# An antibody Fv against mRNA interferase HigB

The target was mRNA interferase HigB from Janthinobacterium: MRIVANKALIDFARKHPLAGEPMQAWRKIIESRPFANFAVLKSIFNATDRVGDYYVFNIGGNKYRIIAAIHFNRQLLFIREVLTHRSTTHGNLDAS

The starting Fv, numbered sequentially along each chain, was: VH: QITLKESGPTLVKPTQTLTLTCTFSGFGRYTALVEISWIRQPPGKALEWLASILSPHAKDYNPSLKSRLTVTKDTSKNQVVLTMTNMDPVDTATYYCARLRITYLDYWGQGTLVTVSS VL: DIQMTQSPSSLSTSVGDRVTITCRASQDIDAILAWYQQKPGKAPKLLIYDADKLQSGVASRFSGSGSGTDFTFTISSLQPEDVATYFCQQTLEDPWTFGQGTKLEIK

Backbone model:
């Protein structure tokens, strides 16, 4: 699955040096193979939640969260936000 | 119903700072995860993306304008604020806020025309 | 930066005709392209996302196709209310860029 690299992941790792290794491990797994659907994704990242149109990954022993949008048909992952565990965002983003 | 509305001055003088507010509603419990983009359109010209914000730590700016732009979000008020410094007559445009749904802008405000003139 | 070039810049045709507008990206953008309709004095309206997906509530006469660098927007049978300017947009890579627009008129 291709990660649409954005500045947020790089900037977060710079500000949080201990996040760099878990994020590279996460990135390597995502980029190493296709993921047909959320069930396959969750079988590898079992702590991942779906929140509306977004997926919330917990990495580094739940120290860090990556909020992503995923096009399974296109095998693209868009990073929207990278957070420490004290996330301020928990809502469902599905528009009514 | 989902709505977005731009508010702020319609006339600013050259060198002044423009401040625009986008007020959005109709997203219910998902308001904290609403991503807003600012787009402008000079009269008779193409649309130009300015900035996007999901949260205080998730912001993107058009690199050509980044030194002049600040975007902030107040989820308690359902508002996003755009600040653009050192306004010039070439910045005369209609300014829109729109909801970004991952890779496309599905709901737009009506826009506000900002004229930069002495 | 990824440049988006639309063709034609303007088009005049008759009600009931098939309309085709193209959009070309200067780099591969996969299928991360949207089409918008803008009527005079109004905000843009999303018609097509992800190159070929019809937005909810949009008439089925509108369609899109393409991937990579070459994209096509089609109106199968032009209606009087379709007089507008049409824009493509890529959002794969910052800065997000719009095409210059295609002005559609009726003869």
């Amino acid at each position: 699955m291709r990660i649409v690299a954005n500045k947020a992941l790089i900037d977060f790792a710079r500000k949080h040096p201990l996040a760099g290794e878990p994020m590279q491990a996460w990135r390597k797994i995502i980029e190493s193979r296709p993921f047909a659907n959320f069930a396959v994704l969750k079988s590898i990242f079992n702590a991942t939640d779906r929140v509306g149109d977004y997926y919330v990954f917990n990495i580094g022993g739940n120290k860090y969260r990556i909020i992503a949008a995923i096009h399974f048909n296109r095998q693209l992952l868009f990073i929207r936000e990278v957070l420490t565990h004290r996330s301020t965002t928990h809502g469902n983003l599905d528009a009514s | 119903q989902i709505t977005l509305k731009e508010s702020g001055p319609t006339l600013v003088k050259p060198t002044q700072t423009l401040t625009l507010t986008c007020t959005f509603s109709g997203f219910g419990r998902y308001t904290a995860l609403v991503e807003i983009s600012w787009i402008r359109q000079p009269p008779g010209k193409a649309l130009e993306w300015l900035a996007s914000i999901l949260s205080p730590h998730a912001k993107d700016y058009n690199p050509s304008l980044k030194s002049r732009l600040t975007v902030t979000k107040d989820t308690s008020k359902n508002q996003v604020v755009l600040t653009m410094t050192n306004m010039d007559p070439v910045d005369t445009a209609t300014y829109y806020c729109a909801r970004l749904r991952i890779t496309y802008l599905d709901y737009w405000g009506q826009g506000t025309l900002v004229t930069v003139s002495s | 930066d990824i440049q988006m070039t639309q063709s034609p810049s303007s088009l005049s045709t008759s009600v009931g005709d098939r309309v085709t507008i193209t959009c070309r990206a200067s780099q591969d953008i996969d299928a991360i392209l949207a089409w918008y309709q803008q009527k005079p004095g109004k905000a843009p309206k999303l018609l097509i996302y992800d190159a070929d997906k019809l937005q909810s509530g949009v008439a089925s006469r509108f369609s899109g196709s393409g991937s990579g660098t070459d994209f096509t927007f089609t109106i199968s049978s032009l209606q009087p209310e379709d007089v507008a300017t049409y824009f493509c947009q890529q959002t794969l890579e910052d800065p997000w860029t719009f095409g210059q627009g295609t002005k559609l008129e009726i003869k």

Every structure and outcome here came from computation, and none from experiment.

## The heavy and light loops

The first variant was H:L54R+L:D30I+L:L92E (H: and L: mark the heavy and light chains, and target residues have no prefix). Its predicted hold was looser than that of the parent sequence, meaning the best design so far. H:L54 had rested against R80, L:D30 had formed a salt bridge with R74, and L:L92 had touched V4 and F78. No reliable pose emerged, but charging two nonpolar contacts while removing an ion pair was plausibly costly.

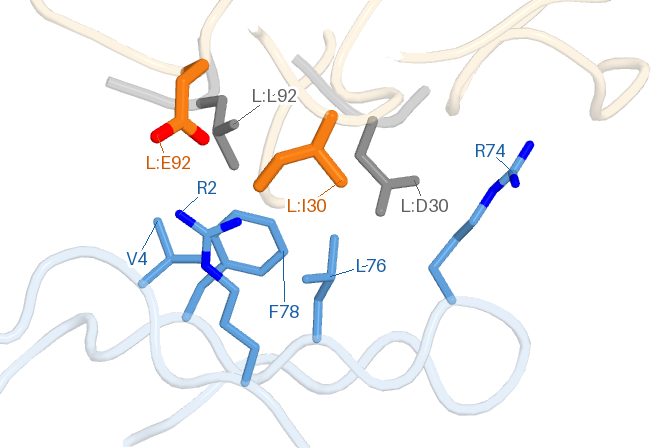
L:D30I+L:L92E near V4, R74 and F78, with old side chains gray, new ones orange and target residues blue. In every panel, a dashed line is a polar contact in that particular model; only those that persist from model to model count as bonds in the text.

The H:L33N+L:D50T change seemed to hurt predicted binding. H:L33 had nestled against V51 and L93, whereas L:D50 had only grazed H71. The variant's placement was uncertain, though polar asparagine probably suited those hydrophobic neighbors less well than leucine.

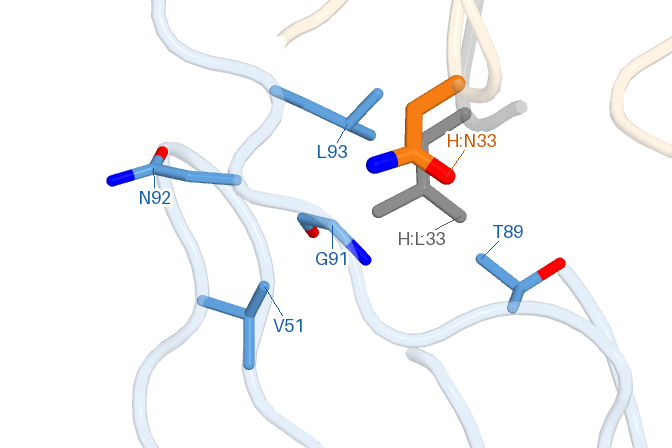
H:L33N, overlaid on the parent's pose, near V51 and L93.

When H:L54F+H:R101K+H:I102G was introduced, modelled binding declined. The old side chains had met R80, paired with D53, and covered A69 and F78, respectively. Glycine offered no such cover, but without a trustworthy pose, no single replacement could be blamed.

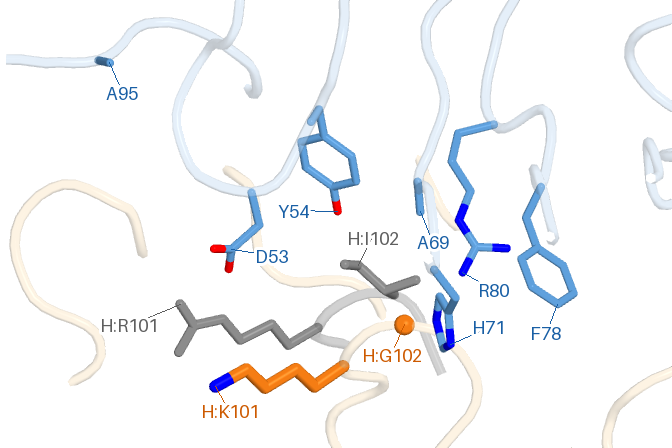
H:R101K+H:I102G near D53, A69 and F78.

## The heavy loops around D53 and E81

The affinity of H:H57R+H:K59M+H:R101K was estimated to be higher, and this became the parent sequence. H:K101 kept the salt bridge to D53, and position H:59 made no lasting contact before or after. Where histidine had brushed E81, H:R57 brushed E81, L83 and S87. Positive charge near E81 may have helped, but the pose also shifted, leaving the cause open.

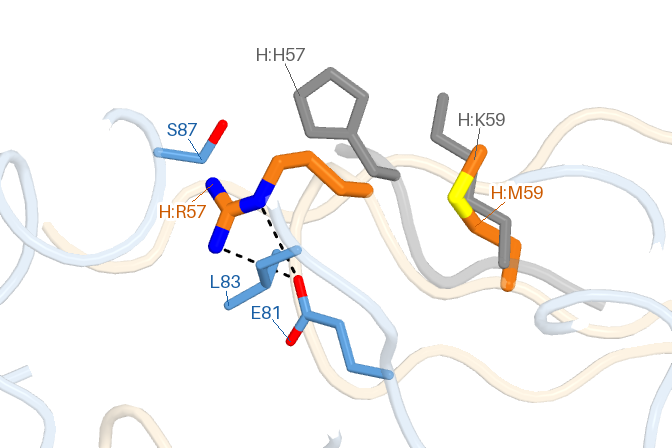
H:H57R+H:K59M with E81, L83 and S87.

Against this new parent, H:Y30L+H:K101L was computed to be worse. H:L30 still lay against G52, but H:L101 could only touch D53 without pairing with its charge, and H:I102 lost contact with A69. The missing salt bridge was the likeliest explanation.

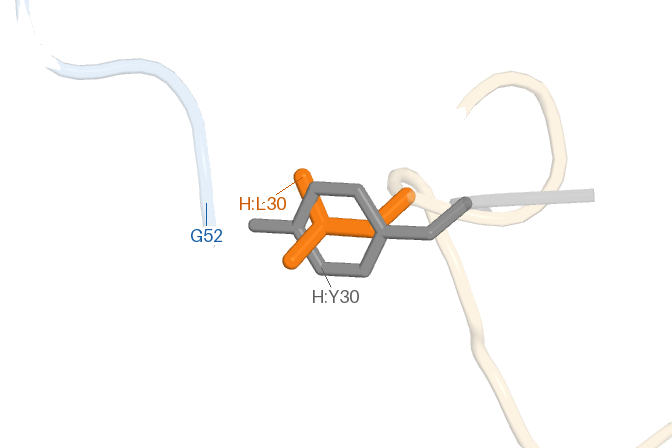
H:Y30L beside G52.

With H:A32Y+H:L33Y+H:A58R, the predicted hold was looser, despite new hydrogen bonds. H:Y32 bonded to E81 and touched N92, where alanine had skimmed S96, and H:R58 exchanged contact with E81 for bonds to the backbone of I79 and R80. However, H:Y33 kept Y54 and L93 but lost V51, and the pose moved, bringing L:K53 near the similarly charged R74. The added bulk may have displaced the Fv.

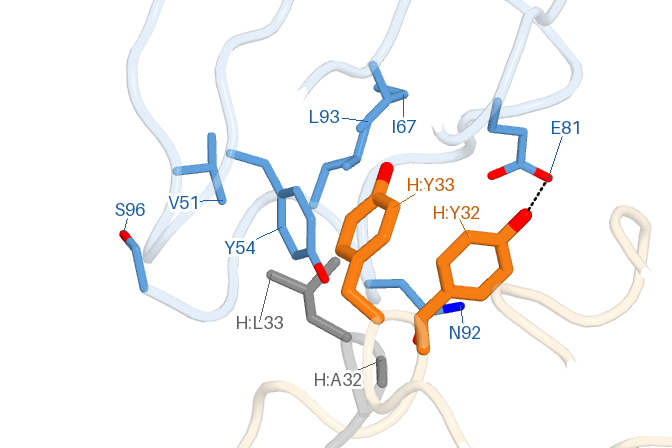
H:A32Y+H:L33Y near V51, Y54, E81 and N92.

The H:A32Q+H:L33E+H:A58H change, at the same positions, seemed to hurt predicted binding badly and gave no dependable pose. Leucine H:L33 had sat among V51, Y54 and L93, where burying a charged glutamate would probably be expensive.

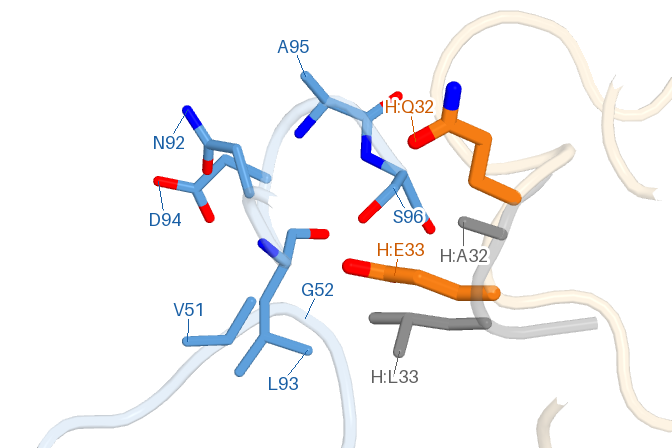
H:A32Q+H:L33E, overlaid on the parent's pose, near V51, N92 and L93.

When H:S55R+H:R57Y+H:L100I entered the parent sequence, modelled binding fell sharply. H:S55 had hydrogen-bonded to E81, while the other two had made only glancing contacts. The new arrangement was unresolved, but arginine may have been too long to stand in for serine, however attractive its charge.

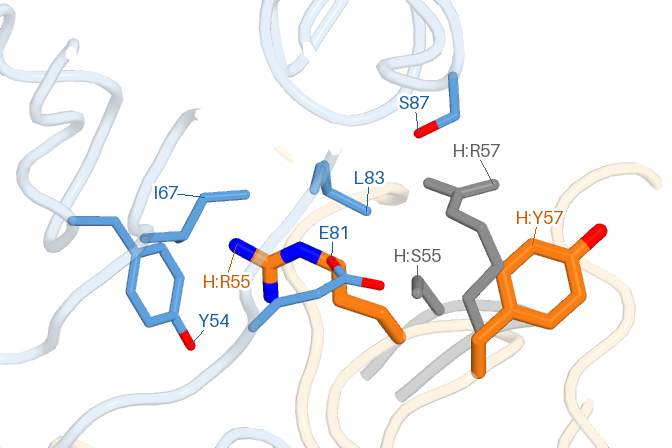
H:S55R+H:R57Y near E81, L83 and S87.

## The light chain beside R74

The affinity of L:I29V+L:D30N was estimated to be close to that of the parent sequence, which was retained. Position L:29 had no stable contact either way. L:N30 gave up the salt bridge and only skimmed R74 and L76, suggesting that this ion pair contributed little.

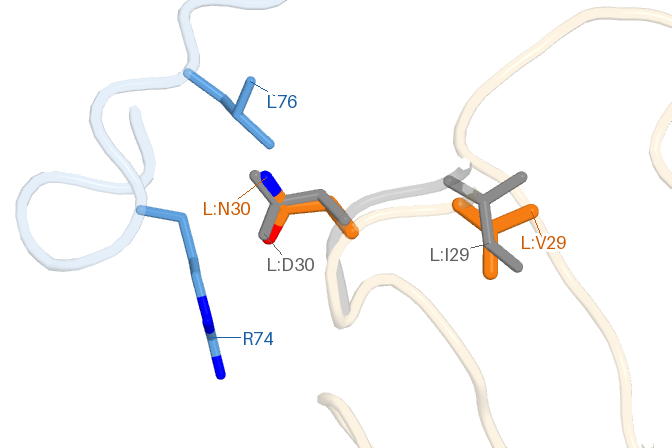
L:I29V+L:D30N with R74 and L76.

## The surface around Y54 and R80

Compared with the parent, H:L54K+H:S55E+H:A58F was computed to be far worse. H:L54 had leaned on target Y54 and R80, while H:S55 and H:A58 had engaged E81. No pose could be trusted, but lysine near R80 and glutamate near E81 would both invite repulsion.

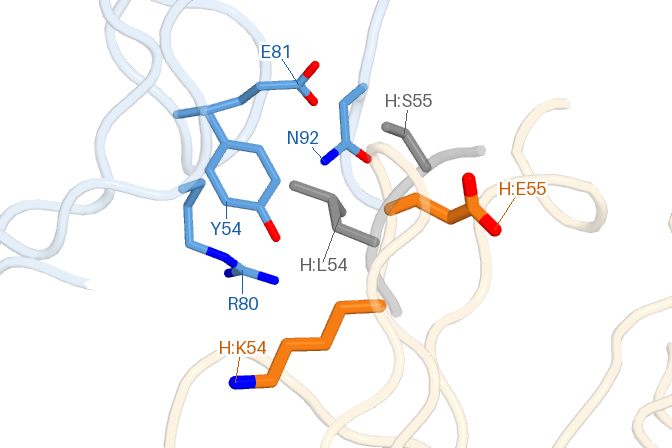
H:L54K+H:S55E near target Y54, R80 and E81.

For H:E35D+H:L54N, the predicted hold was much looser, again without a reliable structure. H:E35 had formed a salt bridge with R80, which the shorter aspartate might struggle to reach. Asparagine also offered less hydrophobic surface to target Y54 than leucine had.

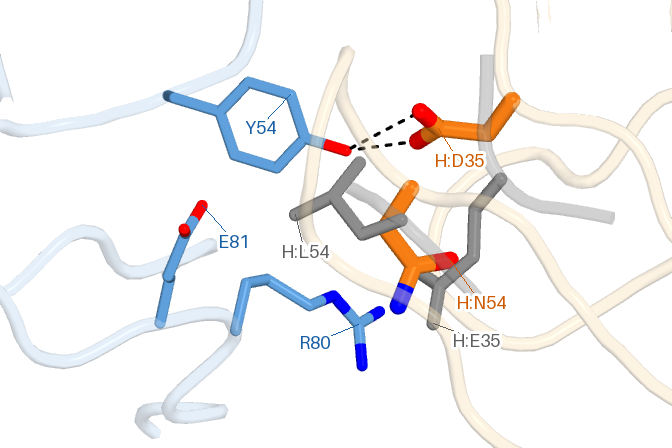
H:E35D+H:L54N near target Y54, R80 and E81.

The H:L54F+L:D52S change seemed to help predicted binding greatly, and it was carried forward. H:F54 kept leucine's contacts with Y54 and R80, added I67 and E81, and made a backbone hydrogen bond with N92. Nearby, H:L33 gained packing against N92, H:E35 against R80, and H:R57 against E81. Position L:52 had no persistent contact in either form, so the broad aromatic ring was the likelier contributor, although neither replacement was tested alone. Phenylalanine's earlier poor showing may have reflected the accompanying H:I102G.

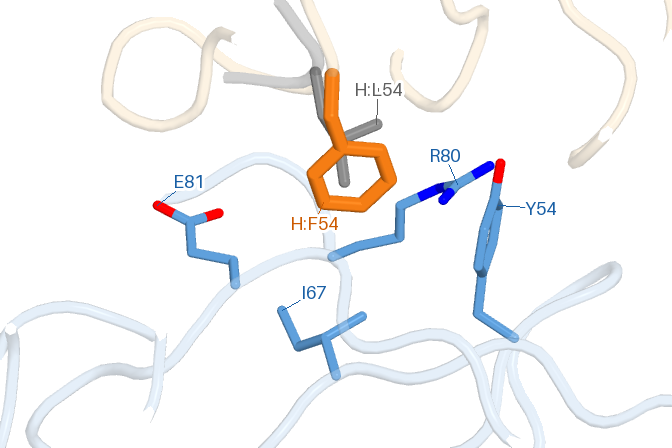
H:L54F among target Y54, I67, R80 and E81.

## The charged contacts and hydrophobic patches

When L:D30S+L:E93D was introduced into this parent, modelled binding held steady, and the replacements were not kept. L:S30 merely grazed R74 and L76, L:D93 no longer reached R2, and H:L33 lost L93. Two light-chain salt bridges had vanished at little apparent cost, perhaps because water could satisfy those charges about as well.

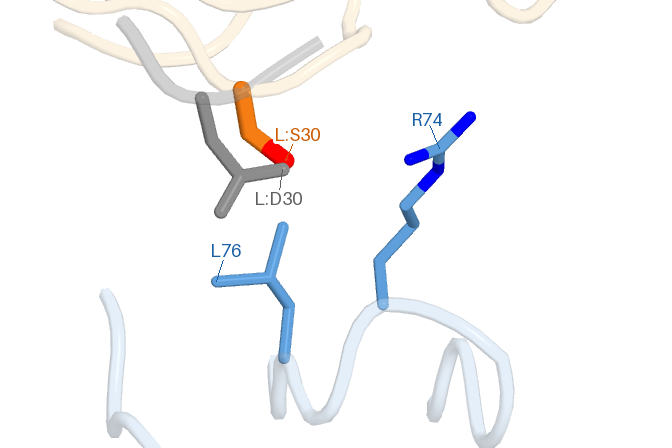
L:D30S beside R74 and L76.

The affinity of H:L33Y+H:A58H was estimated to be far lower. H:Y33 retained V51, Y54 and L93 but lost N92. H:H58 traded alanine's contact with E81 for packing and a hydrogen bond to the backbone at R80, while L:I32 came away from F78. Larger heavy-chain residues may thus have disturbed the light chain's fit.

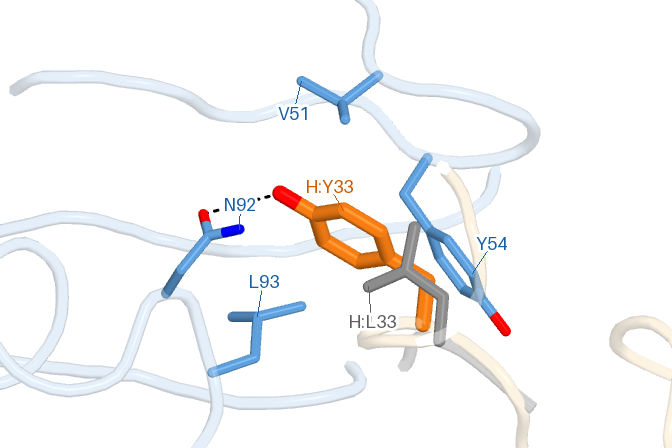
H:L33Y near V51, Y54, N92 and L93.

Set against the parent sequence, H:L33F+H:R57H+L:D30Q was predicted to be worse. Again a ring at H:33 came with the loss of its N92 contact and of the packing between L:I32 and F78. H:H57 only brushed E81, where arginine had formed a salt bridge, and L:Q30 kept L76 but lost the pairing with R74. Since other variants had tolerated losing L:D30, the heavy-chain replacements looked more responsible.

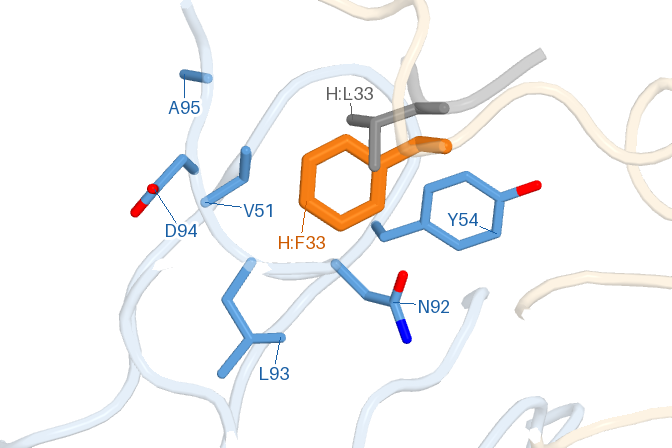
H:L33F near V51, Y54, N92 and L93.

With L:I32V+L:L92E, the expected hold was much looser, and the complex could not be placed reliably. L:I32 had covered L76 and F78, and L:L92 had met V4. Shortening one side chain and charging the other probably weakened this hydrophobic patch.

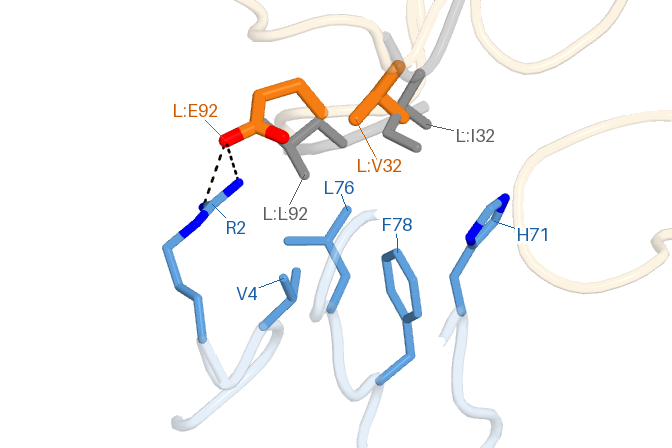
L:I32V+L:L92E near V4, L76 and F78.

The H:A58N+H:K101H change seemed to hurt computed binding. H:N58 left E81 to bond with the backbone of R80, and H:H101 replaced the D53 salt bridge with a hydrogen bond and packing. Elsewhere, H:L33 lost N92, H:E35 its bond to Y54, and H:R57 its packing against E81. Histidine, usually neutral, may have been a weaker partner for aspartate.

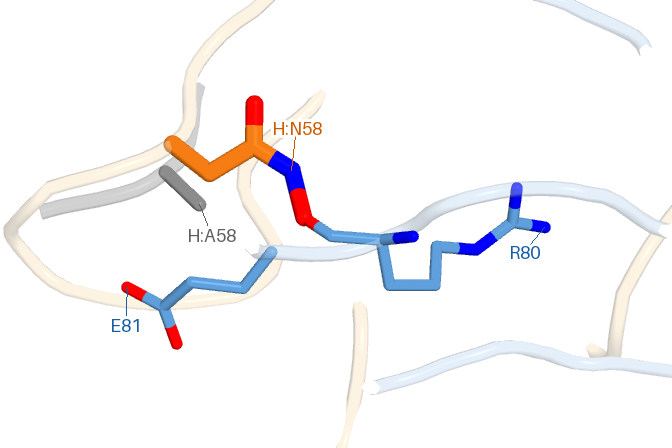
H:A58N beside R80 and E81.

When H:A32V+H:K101R+L:D30N was introduced, predicted binding held steady, and the parent stayed. H:R101 preserved the D53 salt bridge, while L:N30 kept L76 and hydrogen-bonded to R74 in place of the ion pair. H:V32 lost alanine's backbone bond with N92, and H:L33 also lost N92, so that loss alone probably did not explain the earlier declines.

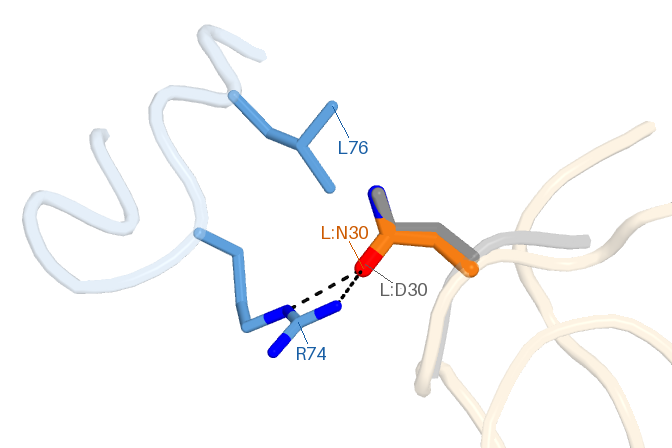
L:D30N beside R74 and L76.

## The whole interface

The best design carried H:L54F+H:H57R+H:K59M+H:R101K+L:D52S. It was predicted to bind far better than the start, with moderate confidence in its interface.

Its sequence was: VH: QITLKESGPTLVKPTQTLTLTCTFSGFGRYTALVEISWIRQPPGKALEWLASIFSPRAMDYNPSLKSRLTVTKDTSKNQVVLTMTNMDPVDTATYYCARLKITYLDYWGQGTLVTVSS VL: DIQMTQSPSSLSTSVGDRVTITCRASQDIDAILAWYQQKPGKAPKLLIYDASKLQSGVASRFSGSGSGTDFTFTISSLQPEDVATYFCQQTLEDPWTFGQGTKLEIK

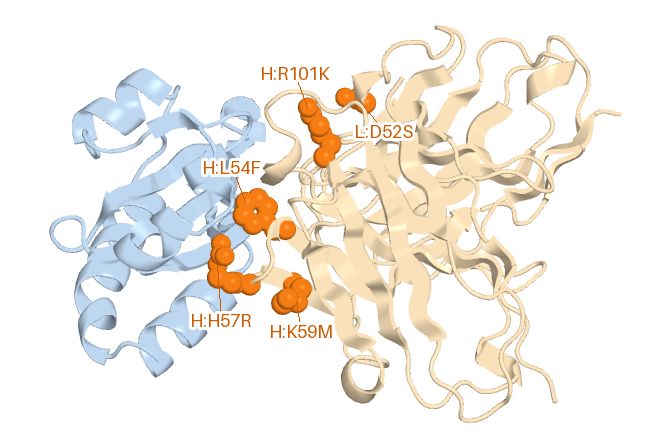
The final complex, with the target pale blue, the binder pale orange and side chains that differ from the start as orange spheres.

The predictions favored hydrophobic packing supported by well-placed charges. That meant phenylalanine at H:54 against Y54, I67 and R80, leucine at H:33 against V51 and L93, and nonpolar side chains at H:102, L:32 and L:92 over A69, L76, F78 and V4. Lysine or arginine suited H:101 opposite D53, glutamate suited H:35 opposite R80, and H:S55, H:R57 and the small H:A58 suited E81. The light-chain salt bridges to R74 and R2 appeared dispensable.

Because replacements always came in groups, these preferences remained inferences. The predictions disfavored variants with polar or charged residues at H:54, aromatic or polar ones at H:33, anything tried in place of alanine at H:58, a neutral H:101, or glutamate at L:92.